Replacements in a minibinder against a DUF2200 domain-containing protein

The target was a DUF2200 domain-containing protein from Erysipelotrichaceae.

Target sequence: MSKLNTMTTEFTTYYAHVLKEAEDRNHTKEQVDTIIMWLTGYDEKALNQMIESRIDMEHFIKEAPAIHPNASMIQGRVNGEVVQDMQESTLKTIRQLEVLLEQLNKDEPLSTILRK

Starting binder sequence: DESDESLDKYIDALYDLAYSFRDDDKKAFEEPVRRGKEFIKNISEEYKEEARKILKEAIDIFKNSPGGNFQRAYLFIAEAIWALLELLEELEQ

In silico complex, binder last:
């Protein structure tokens, strides 16, 4: 999302791109969904409803049932910004999700991606 | 500029097409085909060939999925929208 308006992009458009990147690398929809559900607290049914809605990224994150407490352990750089140094915000959570999904695209196992 | 406006209108039309696959998924398969033909008729000539390919692929995905998986057809169109949004950003640079 480096060149897109991060907050106003529709979640489904972002999700479709993320899923395509993962499946092109022989990862599964289940792995992508597990990462998203871990970070946001959506369950499978709620996530599927959001995938089929026109909710934007801002509202997708703001309506998340529970951002995982270990999200604070996520470290990385997105668009030149050091994610762990960002102030708490909807944008920071989106950048945290991007870090996790990039780890999947680098073939890191879910046991590493999902912070314990 | 003019290419940005035409592309914006095309992107909006793709969102509407994607929604037609969502709305009445089980009983309305013919509705996405009908709306797709209307969509192609009403967009700028420069996008018609791409639009036909997108519609054909979305229909094929829906038909070839067990139980008529409209979500995969919807996601295919959404990925096409993502690519167009990236192109629009590049044109603004």
């Amino acid at each position: 999302m480096s060149k897109l308006n991060t907050m106003t992009t529709e979640f489904t458009t972002y999700y479709a791109h993320v899923l395509k990147e993962a499946e092109d690398r022989n990862h599964t929809k289940e792995q992508v969904d597990t990462i998203i559900m871990w970070l946001t607290g959506y369950d499978e049914k709620a996530l599927n409803q959001m995938i089929e809605s026109r909710i934007d990224m801002e509202h997708f994150i703001k309506e998340a049932p529970a951002i995982h407490p270990n999200a604070s352990m996520i470290q990385g750089r997105v668009n030149g910004e050091v994610v762990q140094d960002m102030q708490e915000s909807t944008l920071k959570t989106i950048r945290q999700l991007e870090v996790l999904l990039e780890q999947l695209n680098k073939d890191e196992p879910l046991s590493t991606i999902l912070r314990k | 500029d003019e290419s940005d406006e035409s592309l914006d209108k095309y992107i909006d039309a793709l969102y509407d097409l994607a929604y037609s696959f969502r709305d009445d998924d089980k009983k309305a398969f013919e509705e996405p085909v009908r709306r797709g033909k209307e969509f192609i008729k009403n967009i700028s000539e420069e996008y018609k060939e791409e639009a036909r390919k997108i519609l054909k692929e979305a229909i094929d995905i829906f038909k070839n999925s067990p139980g008529g998986n409209f979500q995969r057809a919807y996601l295919f169109i959404a990925e096409a929208i993502w690519a167009l949004l990236e192109l629009l950003e590049e044109l603004e640079q």

All structures and binding effects described here were predicted by computation, not measured in experiments.

Trial 1 introduced L75Y and E89D into the starting binder, the initial reference, and computed binding went down. In binder helix 4, L75 had rested against target Y15 and A16, whereas tyrosine touched A16 and L19. The shorter D89 gave up target K3 and L4 and hydrogen-bonded to S2 and N5. The binder shifted, and its Q71 lost target I51 and E52. Either replacement could have caused the movement, and neither was kept.

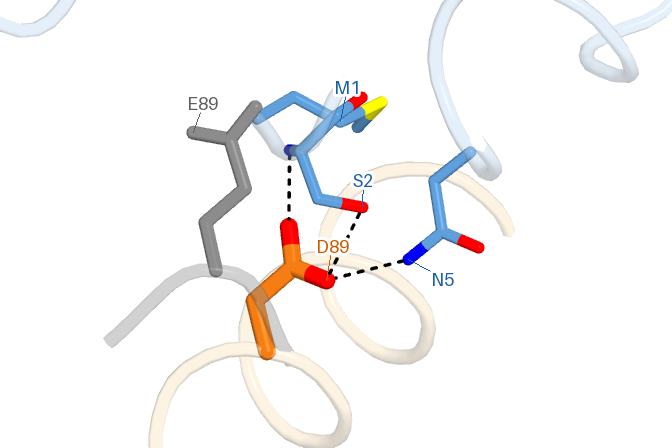
E89D near target M1, S2 and N5, with the old binder superimposed on the new pose and the old side chain in gray, the new in orange and target residues in blue. Only one of the repeated predictions is pictured each time, with dashes for its possible hydrogen bonds; the text counts only contacts that most of the models share.

Trial 2 combined Y19R and E79A, leaving the modelled interaction about as strong as before. In helix 1, arginine preserved the tyrosine's packing against target R54 and added a salt bridge to E10, an attraction perhaps offset by repulsion from R54. A79 still touched target A16 and K20, suggesting that the glutamate's charge was dispensable. The reference stayed unchanged.

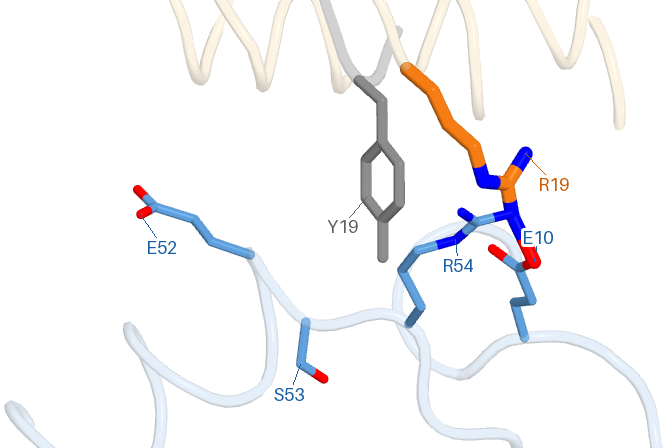
Y19R with target E10, E52, S53 and R54.

With R22P and E79H, trial 3 ranked far lower and was discarded. Binder R22 had hydrogen-bonded to the backbone of target E52, and E79 had lain against A16 and K20. The variant could not be placed reliably on the target. Proline probably disturbed helix 1, although the histidine may also have contributed.

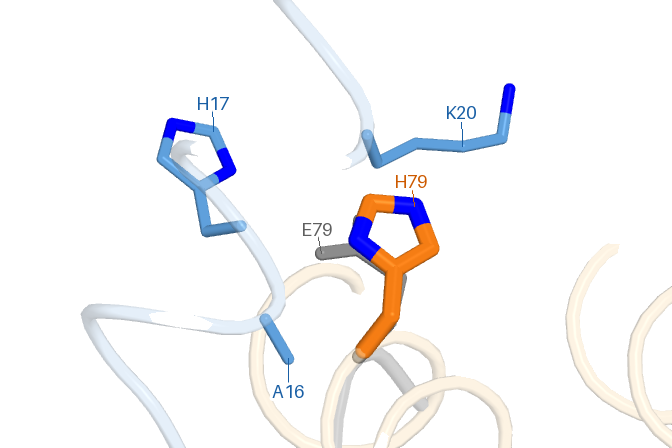
E79H with target A16, H17 and K20.

The trial 4 variant, carrying K56E and Y74M, was predicted to bind better and became the reference. Position 56, in helix 3, had no persistent target contact in either form. In helix 4, methionine packed against target T12 and E52 as tyrosine had, while binder Q71 gained a hydrogen bond to target K29 and packing against E52. The flexible side chain may have let this region settle more closely, but its effect was not separated from that of K56E.

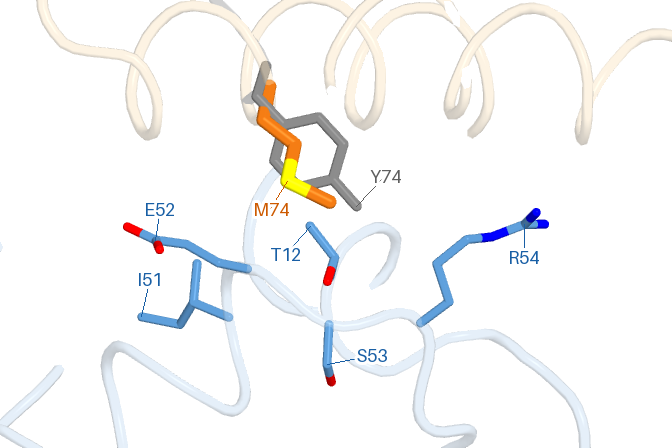
Y74M with target T12, I51, E52, S53 and R54.

Trial 5 tested D8E and L75F, and the modelled interaction became much weaker. Position 8, in helix 1, held no lasting contact before or after. Phenylalanine reached beyond target Y15 and A16 to T12, L19 and I51, but helix 1 contacts rearranged, with binder D12 and Y15 both losing target R54. As with tyrosine earlier, a ring at 75 may have been too bulky to preserve the neighboring interactions. The pair was dropped.

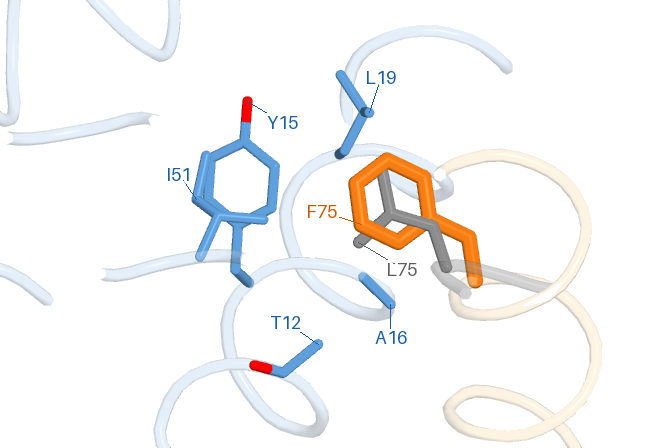
L75F with target T12, Y15, A16, L19 and I51.

L75V and E92I, in trial 6, sent computed binding sharply down and were not retained. No dependable binding arrangement emerged. Because binder E92 had made no regular target contact, valine was the likelier cause. It is shorter than leucine and less favorable in helices, and may have left the space against target Y15 and A16 underfilled.

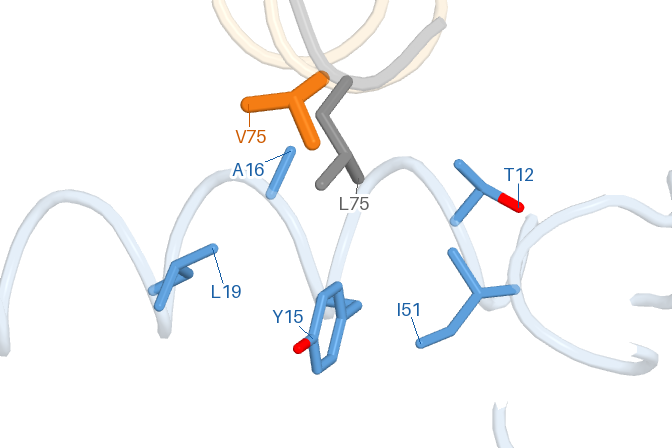
L75V with target T12, Y15, A16, L19 and I51.

Trial 7 paired Y15R with I81M and ranked far below the reference, which was kept. Binder Y15, in helix 1, had hydrogen-bonded to target E10 and T13 and leaned on R54. Arginine formed a salt bridge with E10 but lost the other partners, and the bridge from binder D12 to target R54 disappeared. M81 packed against target T13, which isoleucine had only grazed. These gains apparently did not make up for the tyrosine.

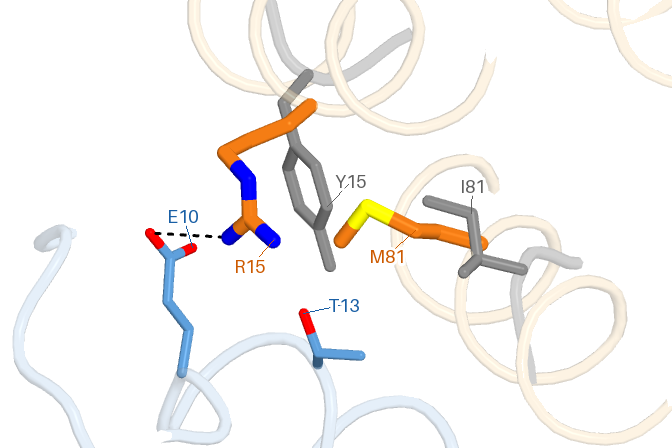
Y15R and I81M near target E10 and T13, with the old binder superimposed on the new pose.

In trial 8, Y47L and W82Y strengthened the modelled interaction, and both entered the reference. Position 47, in helix 3, had no sustained contact with the target. In helix 4, Y82 preserved the tryptophan's packing against target L4, T13 and H17, but lost Y14 and the hydrogen bond to H17. Binder Y15 also lost its hydrogen bond to target E10. The contacts did not explain the improvement, which could have come from either replacement.

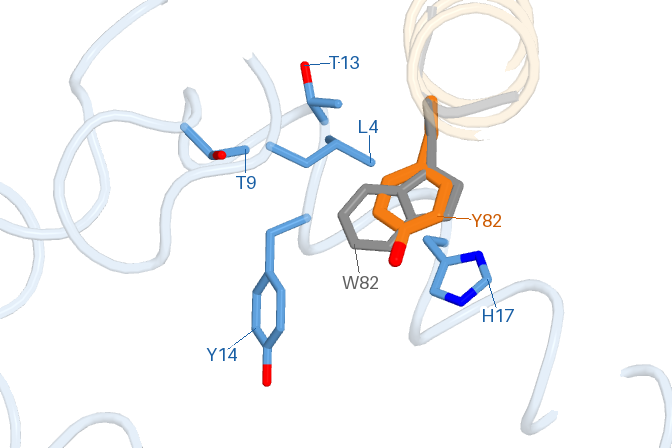
W82Y with target L4, T9, T13, Y14 and H17.

Trial 9 made L85M and E86M in helix 4, and the variant was predicted to bind much worse. L85 had packed against target K3 and L4, whereas methionine touched only L4. Position 86 stayed against L4. Binder E89 lost a hydrogen bond to target S2, although binder Y15 regained E10. A looser hold on the target's N-terminal loop may have been responsible, and both replacements were set aside.

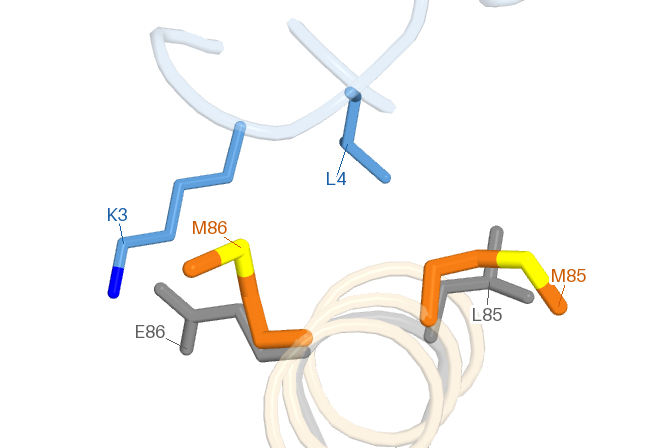
L85M and E86M with target K3 and L4.

For Q71I with L85M, in trial 10, computed binding fell steeply and the reference stood. The binder's position on the target became uncertain. Its Q71, in helix 4, had hydrogen-bonded to target K29, N48 and E52 while packing against I51 and E52. Isoleucine has no polar group to supply such bonds, though L85M had also appeared in the preceding decline and could have shared the cost.

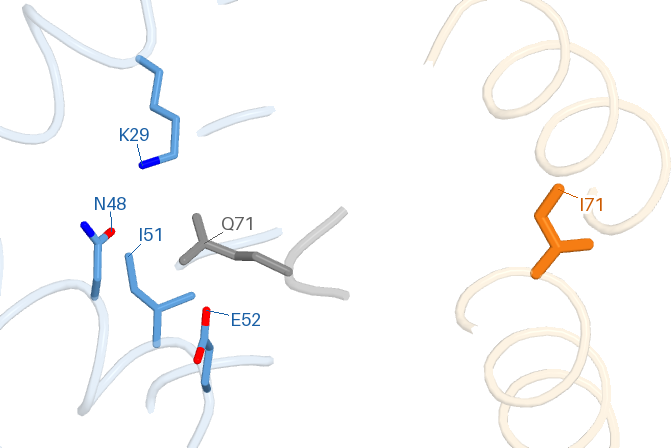
Q71I near target K29, N48, I51 and E52, with the variant superimposed on the earlier design's pose.

Trial 11, with D8R and L88V, ranked lower and was not carried forward. In the current reference, binder D8 formed a salt bridge with target K3, and L88 packed against the same lysine. Neither new residue maintained a contact, and binder D4 lost K3 too. Arginine presumably replaced attraction with repulsion, while valine may have been too short to reach.

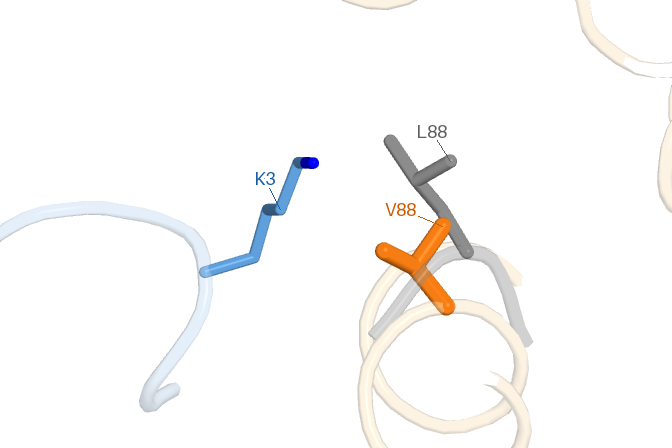
L88V with target K3.

Q71K and E79Q weakened the modelled interaction in trial 12 and were rejected. Lysine only brushed target N48 and E52, losing the glutamine's hydrogen bonds. Unlike an amide, it cannot accept a hydrogen bond from target K29, and it carries the same charge. Q79 touched target A16 and K20 but lacked a hydrogen bond that E79 had made to the H17 backbone. The salt bridge from binder R72 to target E23 also vanished.

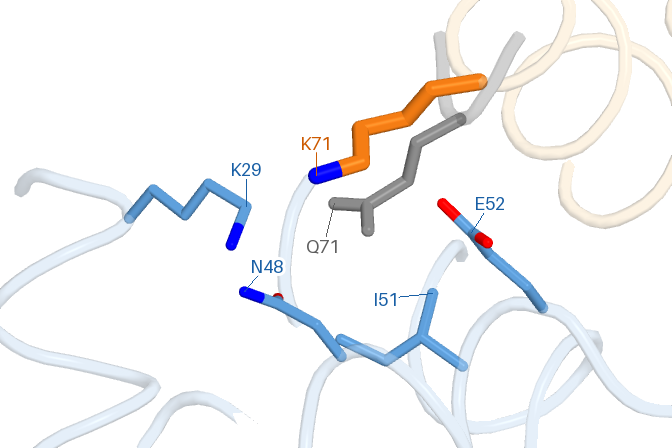
Q71K with target K29, N48, I51 and E52.

Trial 13 brought in E79F and E86L, and computed binding dropped substantially, so neither was adopted. Phenylalanine lay against target A16, H17 and K20 without the glutamate's hydrogen bond. L86 still touched target L4, but binder E89 no longer did. Since alanine had seemed tolerable at 79, the ring's bulk was a more plausible problem than the lost charge, although E86L was not cleared.

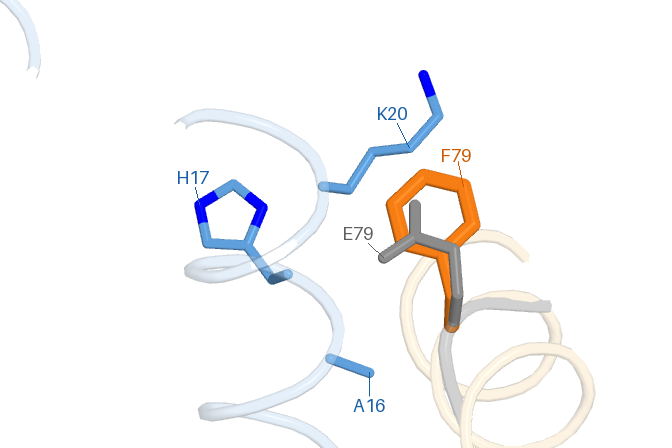
E79F with target A16, H17 and K20.

The F70Y and L85R variant of trial 14 was predicted to bind worse, and the reference was retained. In helix 4, Y70 packed against target E52 just as phenylalanine had. R85 exchanged the leucine's packing on target K3 and L4 for a salt bridge with E10, and binder D4 and D8 both lost K3. The new ion pair seemed a poor substitute for contact with the N-terminal loop.

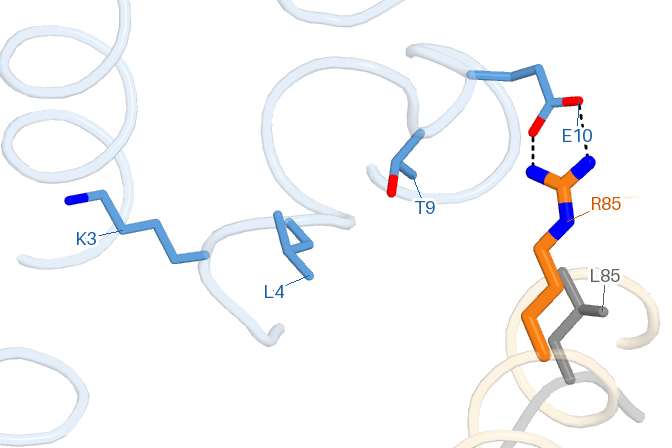
L85R with target K3, L4, T9 and E10.

In trial 15, Y19S and M74D ranked far lower and were discarded. The prediction gave no trustworthy placement. Binder Y19 had packed against target R54 and hydrogen-bonded to the E52 backbone, and serine probably lacked the reach of tyrosine or arginine. Aspartate at 74 would have put a negative charge beside target E52, where uncharged methionine and tyrosine had both fitted.

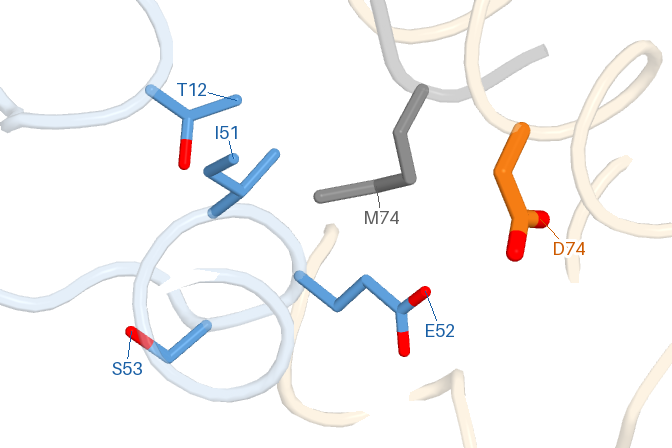
M74D near target T12, I51, E52 and S53, with the variant superimposed on the earlier design's pose.

With D8S and Q71R in trial 16, the modelled interaction weakened greatly, leaving the reference in place. No convincing complex was obtained. Serine removed the charge that had paired with target K3. Arginine, like lysine before it, would have brought a long, positive side chain near target K29, probably disrupting the glutamine's hydrogen bonds.

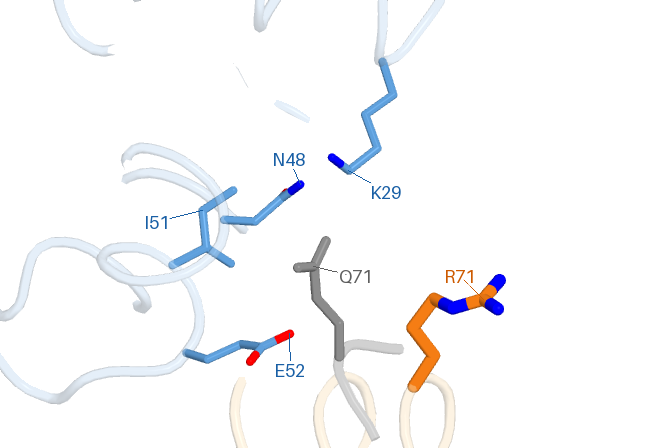
Q71R near target K29, N48, I51 and E52, with the variant superimposed on the earlier design's pose.

Trial 17 joined Q71Y to E89D, and computed binding went far down. Tyrosine kept a hydrogen bond to target K29 but lost N48, I51 and E52. Nearby, binder R72 lost target E23 and binder M74 lost target E52, suggesting that the ring displaced this part of helix 4. D89 held target S2 but traded packing on L4 for a hydrogen bond to the K3 backbone. Neither replacement was kept.

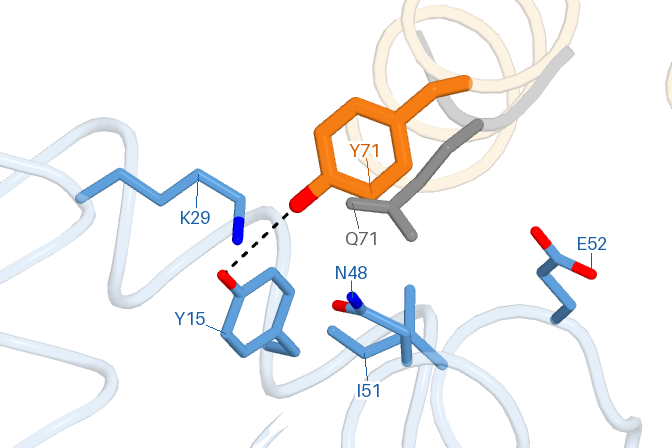
Q71Y with target Y15, K29, N48, I51 and E52.

D12Y and Y15N, in trial 18, gave a binder predicted to bind far worse, and were dropped. Y12 only skimmed target R54, with which the aspartate had formed a salt bridge. N15 scarcely reached target E10 and R54 and lost the tyrosine's hydrogen bond to T13. Binder D16 took up a salt bridge with R54, apparently too little to compensate.

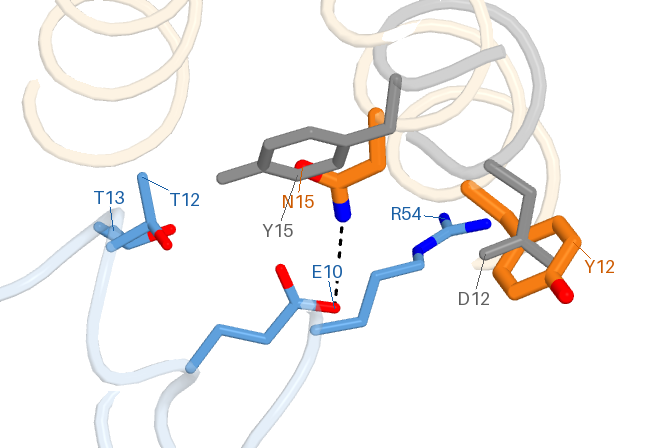
Y15N and D12Y with target E10, T12, T13 and R54.

The best design overall was the reference from trial 8, carrying Y47L, K56E, Y74M and W82Y. It ranked far higher than the starting binder, and its interface was predicted with confidence.

Final binder sequence: DESDESLDKYIDALYDLAYSFRDDDKKAFEEPVRRGKEFIKNISEELKEEARKILEEAIDIFKNSPGGNFQRAMLFIAEAIYALLELLEELEQ

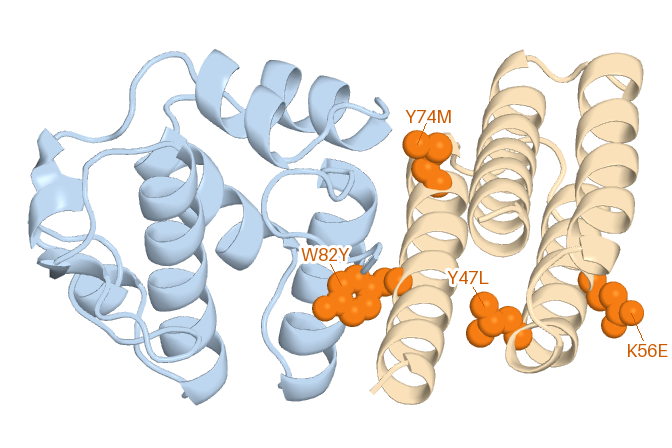
The final complex, with the target in pale blue, the binder in pale orange and the side chains that differ from the start as orange spheres.

Because replacements came in pairs, preferences at individual positions remained inferences. Along binder helix 4, the predictions favored glutamine at 71 to hydrogen-bond with target K29, N48 and E52, and a medium-sized aliphatic leucine at 75 against target Y15 and A16. Every variant altering either position ranked lower. They also favored an uncharged side chain such as methionine at 74 against target T12 and E52, and an aromatic one such as tyrosine at 82 against L4, T13 and H17. The target's N-terminal loop was best served by binder L85 and L88 for packing, with acidic D8 and E89 for polar contacts.

In helix 1, the predictions favored surrounding target R54 with an aspartate at 12, a tyrosine at 15 and a large side chain at 19. They argued against rings at 71, 75 and 79, positive charge near target K3 or K29, negative charge at 74 and proline at 22. Added packing or a new salt bridge brought no predicted benefit in variants that gave up these established contacts.